# Redesigning a three-helix minibinder against a DUF1579 domain-containing protein

The target is a DUF1579 domain-containing protein from a Planctomycetota bacterium.

Target sequence: MTDQTAPPMPKPTAEHRLLKDHAGTWKVACKFYMEPGQPPMETNATEKIEMIGEFWTVSRYETSMMGAPFIGAATLGFEPHSGKFVSTWIDSMMPVLCQLSGKQKGDTLTLEGEFFSCMTNSVLKHRTTEKHISKNERIFEMFCVMPDGKELKMMTNHYKRA

Starting binder sequence: SFDFDLDELDFDDPEEIEELIEEIEEVVKSLPPDFEKLLGIIKRLNKKGDKMMLRAALFVFQKFANQ

A model of the two together, with the target as the first chain:
Amino acid sequence: MTDQTAPPMPKPTAEHRLLKDHAGTWKVACKFYMEPGQPPMETNATEKIEMIGEFWTVSRYETSMMGAPFIGAATLGFEPHSGKFVSTWIDSMMPVLCQLSGKQKGDTLTLEGEFFSCMTNSVLKHRTTEKHISKNERIFEMFCVMPDGKELKMMTNHYKRA
Amino acid sequence: SFDFDLDELDFDDPEEIEELIEEIEEVVKSLPPDFEKLLGIIKRLNKKGDKMMLRAALFVFQKFANQ
């Protein structure tokens, strides 16, 4: 039976189907660049990623930083109307909602957003990249764009499926 | 707990920053070893005059030293 008057329900796009590759449990090797030009501080985290329906991932990231727990949560989705991937991040350290959006080109998803940075006590632009290596491996990096336009690498996360 | 007002520090006043670092050195003696690495970073950033990254490192120190 066809419904002649009902609007069509949204269907997943190819971009939504790519999100399924994120689902699962990941071991994360984390590097934080606190001192430019020097080796980063390192820790290990676990990230658990689940689909919410066919359009979204939600993740929980857990690690220990300086002997204390650190917890983060993220969303990732794709908006067909705008043609953009969209993401949010929150964590136990900062009362800041990070919102990012962007596009995938080849094996790399690049997102950008403006949000508060404690470095300058002000809103700065941030850029992230996530390179898909395989279904079991990806590399995430985050950069902060300084007022003079230079980028500083803030972190690298190397994901391997648990 | 270890508390200082990061927004009221004068990063252009080297004596004020050195005094804070001396307080941090004493506190680190009673904290987990990971804080020794962060203290080293704080000292080097101060010596280089990298005020922006120094502010970030001090923020991280304060946040986690109070756990």

Every structure and every binding outcome described here was computed; none was measured in an assay.

## 1. M52E + A56Y

With M52E + A56Y, the predicted association of the binder with the target seemed to improve, and this mutant became the current lead. Both positions lie on the binder's helix 3. M52 had packed on the target's M119, T120 and M146, whereas E52 kept only M146. A56 had been too small to do more than graze the target; Y56 packed firmly on the target's M34, C118, M119 and M154. Nearby, the binder's M53 gave up M119 and picked up L152. The likeliest reason for the gain is the large aromatic side chain covering nonpolar target surface that alanine left exposed, although the two substitutions were never separated.

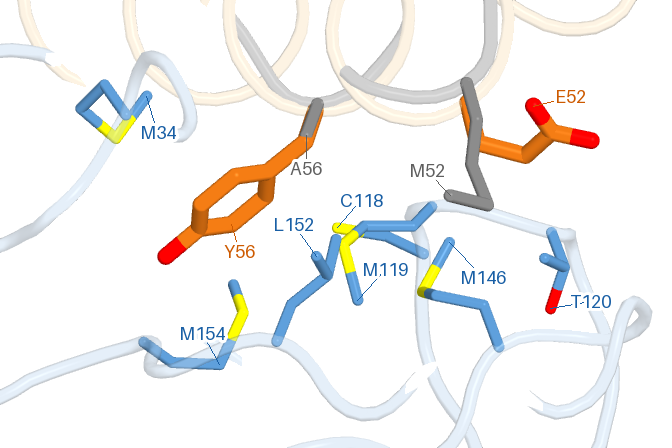
Close-up of M52E and A56Y, with the old side chains in gray, the new ones in orange and the target's residues, including M34, C118, M119, M146 and M154, in blue. Only one of the repeated predictions is pictured each time, with dashes for its possible hydrogen bonds; the text follows the consensus of the predictions, so the two can differ.

## 2. R44E

The R44E mutant showed much poorer predicted binding, so the current lead stayed as it was. R44, on the binder's helix 2, had packed on the target's E35 and formed a salt bridge with it. E44 still lay against E35, but now two negative charges faced each other. Charge repulsion in place of attraction probably accounts for the large loss. The binder's M53 also lost its contact with the target's L152.

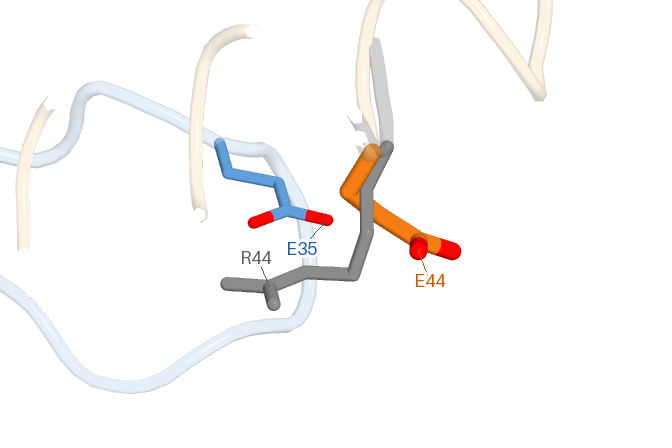
Close-up of R44E beside the target's E35.

## 3. M52G + M53G, tested as E52G + M53G

According to the prediction, the E52G + M53G mutant bound the target worse than the current lead, and it was not carried forward. These neighbors on helix 3 had both been in contact: E52 with the target's M146, and M53 with its M34, P36 and L152. With glycine at both positions, little remained beyond a light brush against the target's M119. Glycine has no side chain to pack with, which plausibly explains the loss, but the pair does not show which position mattered more.

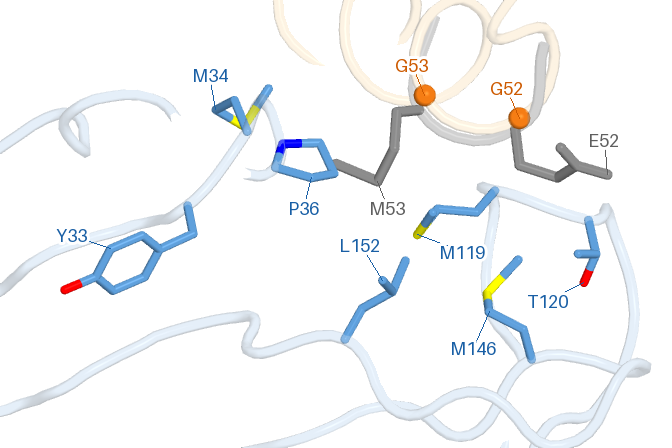
Close-up of E52G and M53G, with the target's M34, P36, M119, M146 and L152 among the residues drawn.

## 4. D34N + L38Y

In short, the D34N + L38Y mutant was predicted to bind the target worse, and the current lead was retained. Both residues sit on helix 2. D34 had packed on the target's M66, and N34 made no lasting contact. Y38, by contrast, kept L38's packing on the target's M41 and M66 and added M34. The binder's F64 gained the target's F70, while its M53 lost L152. These mixed changes do not clearly explain the result, and a wider reach at position 38 was evidently not enough to offset whatever was lost.

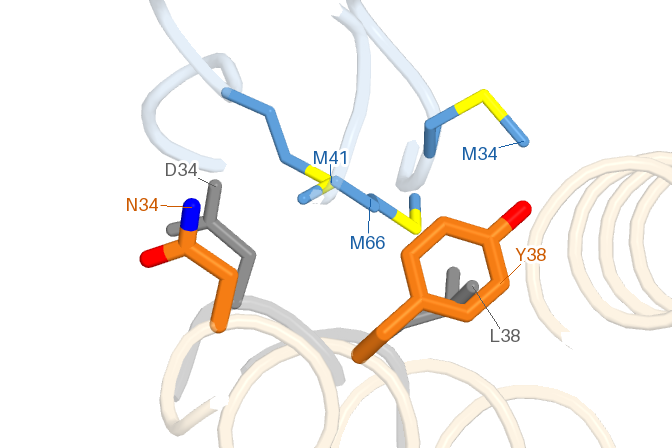
Close-up of D34N and L38Y near the target's M34, M41 and M66.

## 5. M53I + Y56M + A57Y

The predicted interaction made by the M53I + Y56M + A57Y mutant lost a great deal of strength against the current lead, which therefore stood. All three positions are on helix 3. M53 had packed on the target's M34, P36 and L152, and Y56 on its M34, C118, M119 and M154; A57 had only skimmed M34. The mutant could not be placed on the target with any confidence, so its new contacts cannot be read. Replacing the aromatic Y56 with a flexible methionine may have contributed, but the three substitutions cannot be told apart.

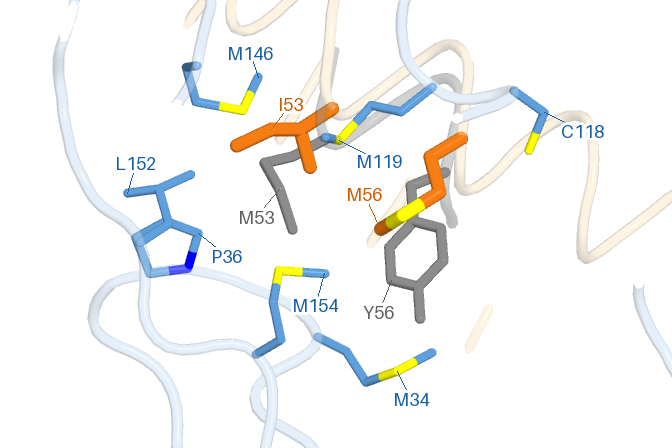
Close-up of M53I and Y56M, with the target's M34, P36, C118, M119, L152 and M154 among the residues drawn.

## 6. P32L + I41F + Y56L

With P32L + I41F + Y56L, the predicted association with the target seemed to deteriorate sharply, and the current lead was kept. P32, in the loop before helix 2, had made only slight contact with the target's M66. I41, on helix 2, had packed on the target's M34 and M41, and Y56 had held its four-residue patch on helix 3. Again the model gave no trustworthy placement, so the contacts offer no direct explanation. Loss of the aromatic ring at position 56 is one possible cause among three.

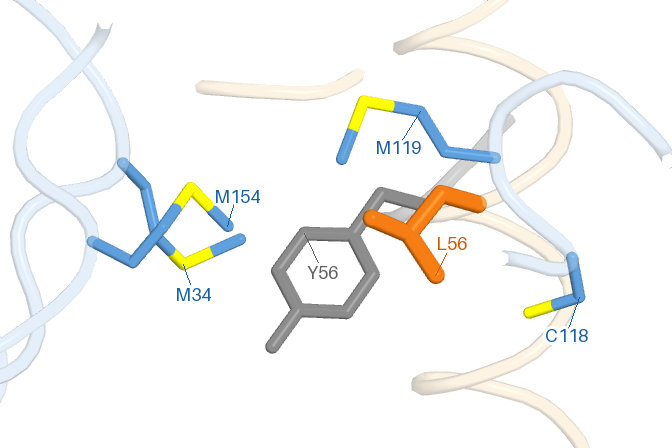
Close-up of Y56L near the target's M34, C118, M119 and M154.

## 7. K63N

The K63N mutant showed essentially unchanged predicted binding, and the current lead remained in place with K63. This residue lies toward the end of helix 3, where its side chain hydrogen-bonded to the backbone of the target's M93 and packed on the same residue. N63 did both as well. That shared polar contact probably explains why the substitution was tolerated, even though lysine's positive charge was gone. The only other change was the loss of the binder's F64 packing on the target's A68.

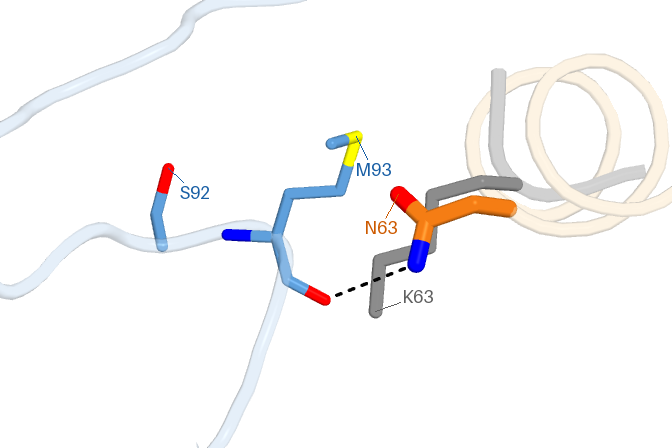
Close-up of K63N near the target's S92 and M93.

## 8. D34I + R55M

According to the prediction, the D34I + R55M mutant bound the target worse than the current lead and was set aside. On helix 2, I34 kept D34's packing on the target's M66 and added M41. On helix 3, R55 had hydrogen-bonded through its side chain to the backbone of the target's C118 and packed on N121; M55 only packed on C118. Methionine cannot replace arginine's hydrogen bond, a plausible reason for the loss, though D34I changed at the same time.

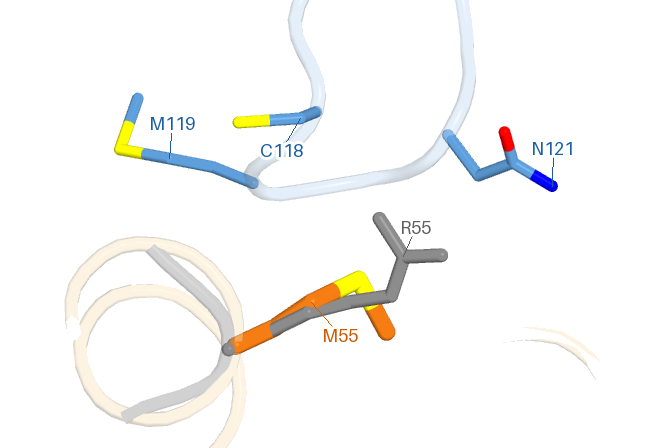
Close-up of R55M near the target's C118, M119 and N121.

## 9. R44K

The R44K mutant was predicted to bind the target far worse, leaving the current lead unchanged. K44 still packed on the target's E35, but the salt bridge made by R44 was absent from the model. Losing that ionic contact is the likely reason. The size of the effect is still surprising, because lysine carries the same positive charge and could in principle pair with E35.

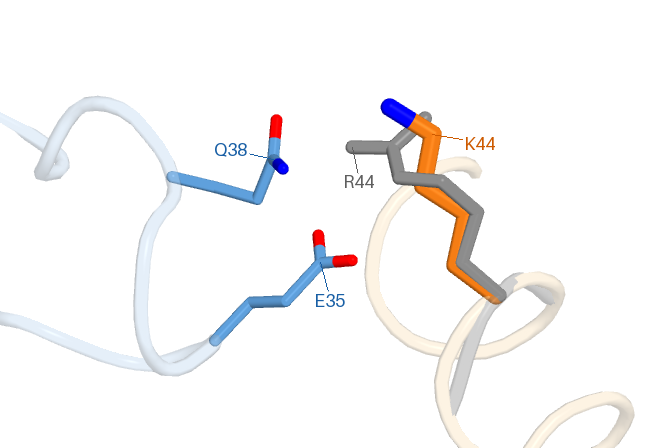
Close-up of R44K near the target's E35 and Q38.

## 10. K63Y

The predicted interaction made by the K63Y mutant gained strength over the current lead, and Y63 was carried forward in a new lead. K63 had hydrogen-bonded to the backbone of the target's M93 and packed on that residue. Y63 kept the packing, extended it to the target's S92, and hydrogen-bonded to both the backbone and the side chain of S92. Tyrosine combines an aromatic surface with a polar hydroxyl, which probably suits this mixed patch.

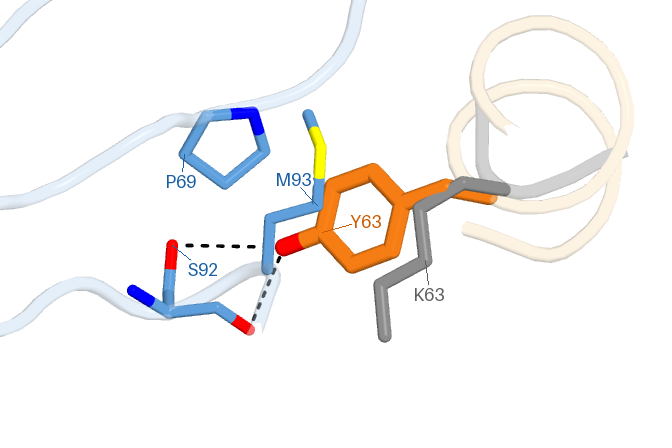
Close-up of K63Y near the target's P69, S92 and M93.

## 11. I24Y + F35L + M53W

With I24Y + F35L + M53W, the predicted association with the target seemed to improve again, and all three substitutions entered the current lead. Position 24, on helix 1, touched the target neither before nor after. On helix 2, L35 kept F35's packing on the target's M66. The clearest change was on helix 3: M53 had packed on the target's M34 and P36, while W53 covered Y33, M34, P36, M119, L152 and M154. Tryptophan's large aromatic surface is the most plausible source of the gain, though the three were not tested singly. The binder's P32 also began packing on the target's M66 and G67, and D34 on M41, while I41 lost M41.

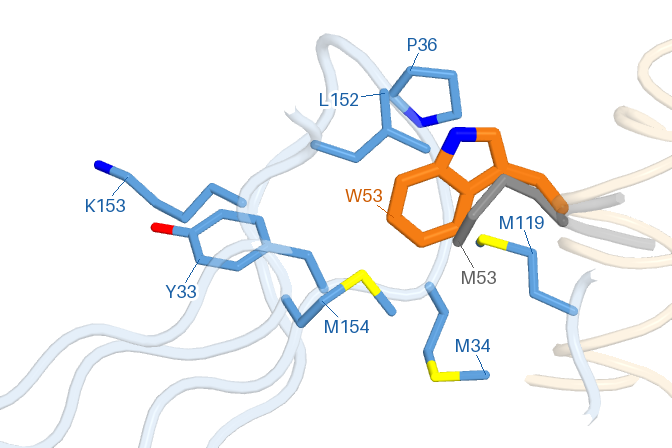
Close-up of M53W, with the target's Y33, M34, P36, M119, L152 and M154 among the residues drawn.

## 12. P32T + Y56W

The P32T + Y56W mutant showed poorer predicted binding, so the current lead was unchanged. W56 packed on the same four target residues as Y56: M34, C118, M119 and M154. In the loop, T32 merely grazed the target's M66 and G67, where P32 had packed on both. That weaker nonpolar contact may have contributed. The contacts at position 56 do not explain the loss, and neither substitution can be blamed alone.

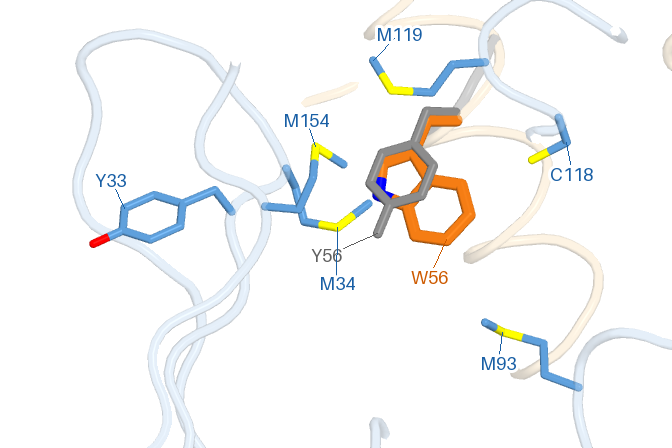
Close-up of Y56W, with the target's M34, C118, M119 and M154 among the residues drawn.

## 13. P32M + F59I

According to the prediction, the P32M + F59I mutant bound the target far worse than the current lead and was not adopted. M32 lost the loop's contact with the target's M66 and G67. On helix 3, F59 had packed on the target's M93, M94 and C118, but I59 reached only C118. The smaller, nonaromatic side chain probably covered this patch poorly, with the loop change as a second possible cause. The binder's F64 also lost M93, while V60 gained it.

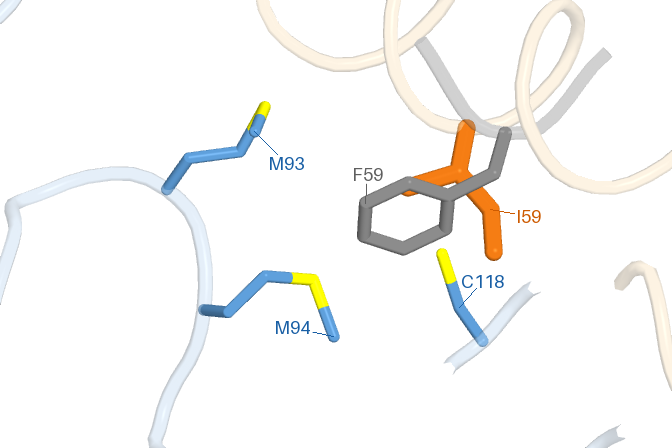
Close-up of F59I near the target's M93, M94 and C118.

## 14. L38K + A57N + F59H

In short, the L38K + A57N + F59H mutant was predicted to bind the target much worse, and the current lead held its place. K38 packed on the target's M66 instead of M34. N57 gained a side-chain hydrogen bond to the backbone of M34, and H59 touched the same three residues as F59. Elsewhere, the binder's I41 and V60 both lost M34. Putting more polar side chains into a largely nonpolar interface may have been costly, but the three effects cannot be separated.

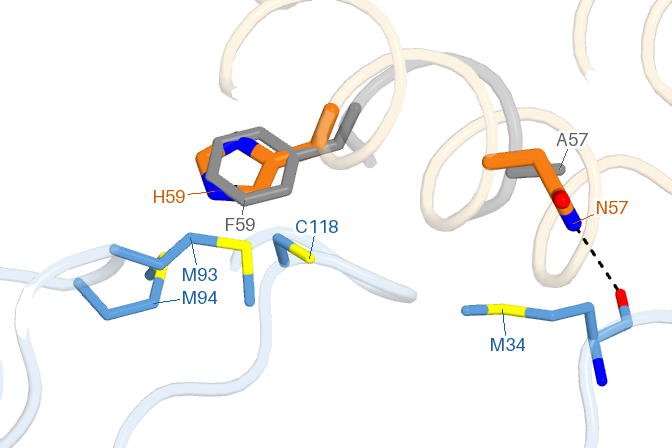
Close-up of A57N and F59H near the target's M34, M93, M94 and C118.

## 15. R44K + F59Y

The predicted interaction made by the R44K + F59Y mutant kept the strength of the current lead, which was not replaced. This time K44 did form the salt bridge with the target's E35, although the binder's K48 lost its own. Y59 kept F59's packing on the target's M93, M94 and C118 and added a side-chain hydrogen bond to the backbone of M93. Preserved charge pairing and aromatic packing plausibly explain the even result.

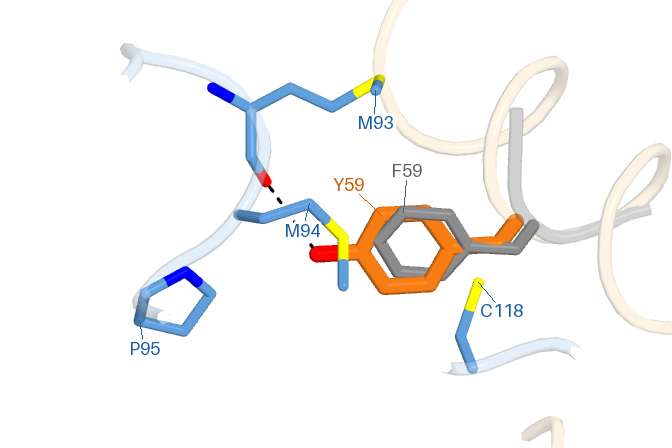
Close-up of F59Y near the target's M93, M94, P95 and C118.

## 16. R44Y + R55K

With R44Y + R55K, the predicted association with the target seemed to deteriorate badly, and the current lead stayed. Y44 packed on the target's E35 but could not form a salt bridge. K55 barely met the target's C118 and M119, losing R55's hydrogen bond to the C118 backbone and its packing on N121. The loss of these polar contacts is a reasonable explanation, without showing which arginine counted for more.

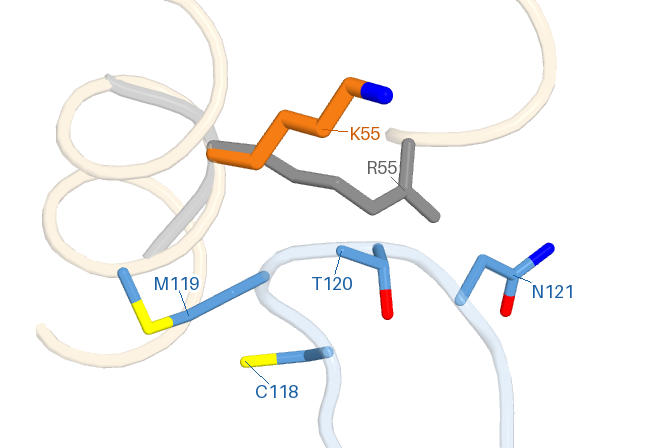
Close-up of R55K near the target's C118, M119, T120 and N121.

## 17. E52D

The E52D mutant showed unchanged predicted binding, and E52 was retained. On helix 3, D52 packed on the target's M119 and M146 just as E52 did. Both side chains carry a negative charge, and the one-carbon difference in length apparently mattered little here.

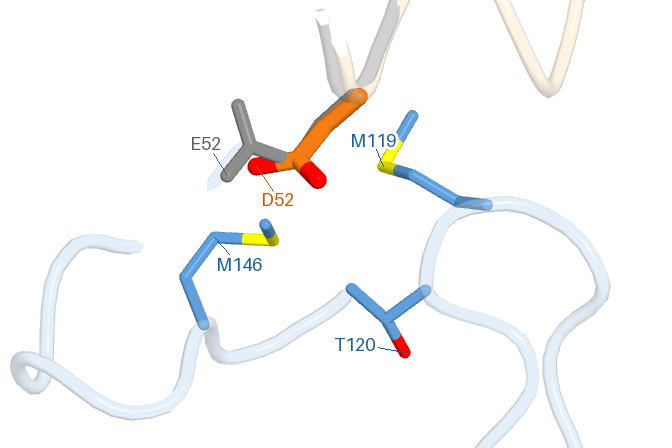
Close-up of E52D near the target's M119, T120 and M146.

## The final design

The overall best was the mutant that introduced I24Y + F35L + M53W, which also carried M52E, A56Y and K63Y from earlier leads. It was predicted to bind far better than the starting design, with a confidently modelled interface.

Final binder sequence: SFDFDLDELDFDDPEEIEELIEEYEEVVKSLPPDLEKLLGIIKRLNKKGDKEWLRYALFVFQYFANQ

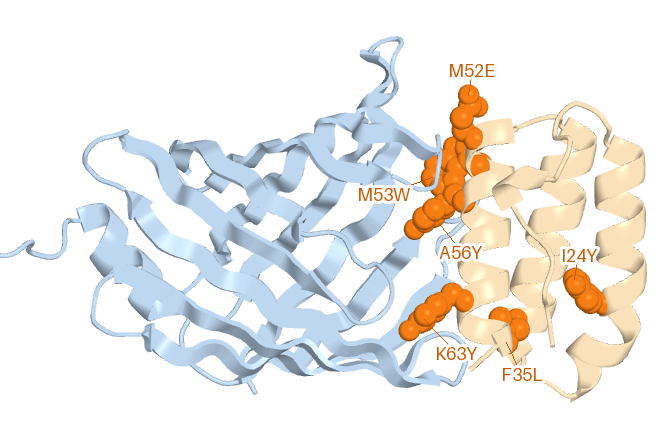
The whole final complex, with the target in pale blue, the binder in pale orange and the side chains that differ from the start as orange spheres.

## What this target wants from a binder

The predictions favor a helix 3 that presents broad aromatic side chains to the target's methionine-rich surface. Tryptophan at 53 and tyrosine at 56 together cover much of the area around the target's M34, M119 and M154. Both arrived alongside other substitutions, so their individual worth remains an inference. Every departure from Y56 came with a loss, but always in company. At 59, phenylalanine or tyrosine is favored; isoleucine and histidine appeared only in losing combinations. At 63, tyrosine is the best supported choice, having been tested alone, while lysine and asparagine were about equal.

Polar contacts matter at the edges. Position 44 needs a positive charge facing the target's E35: glutamate did badly alone, and tyrosine did badly alongside R55K. Arginine is the safer choice, since lysine fared poorly alone but held up beside F59Y, when its salt bridge was present. Arginine at 55 is favored for its hydrogen bond to the C118 backbone, as both replacements accompanied losses. Position 52 accepts either acid, whereas glycine there was tried only together with glycine at 53, and that pair was unfavorable.

On helix 2 and the loop before it, the evidence is weaker. Proline at 32, aspartate at 34 and leucine at 38 are the choices to keep for now, because their replacements appeared only in losing combinations. Overall, the predictions advise against like charge near E35, against trimming the side chains that cover the methionines, and against assuming that more contacts mean better binding.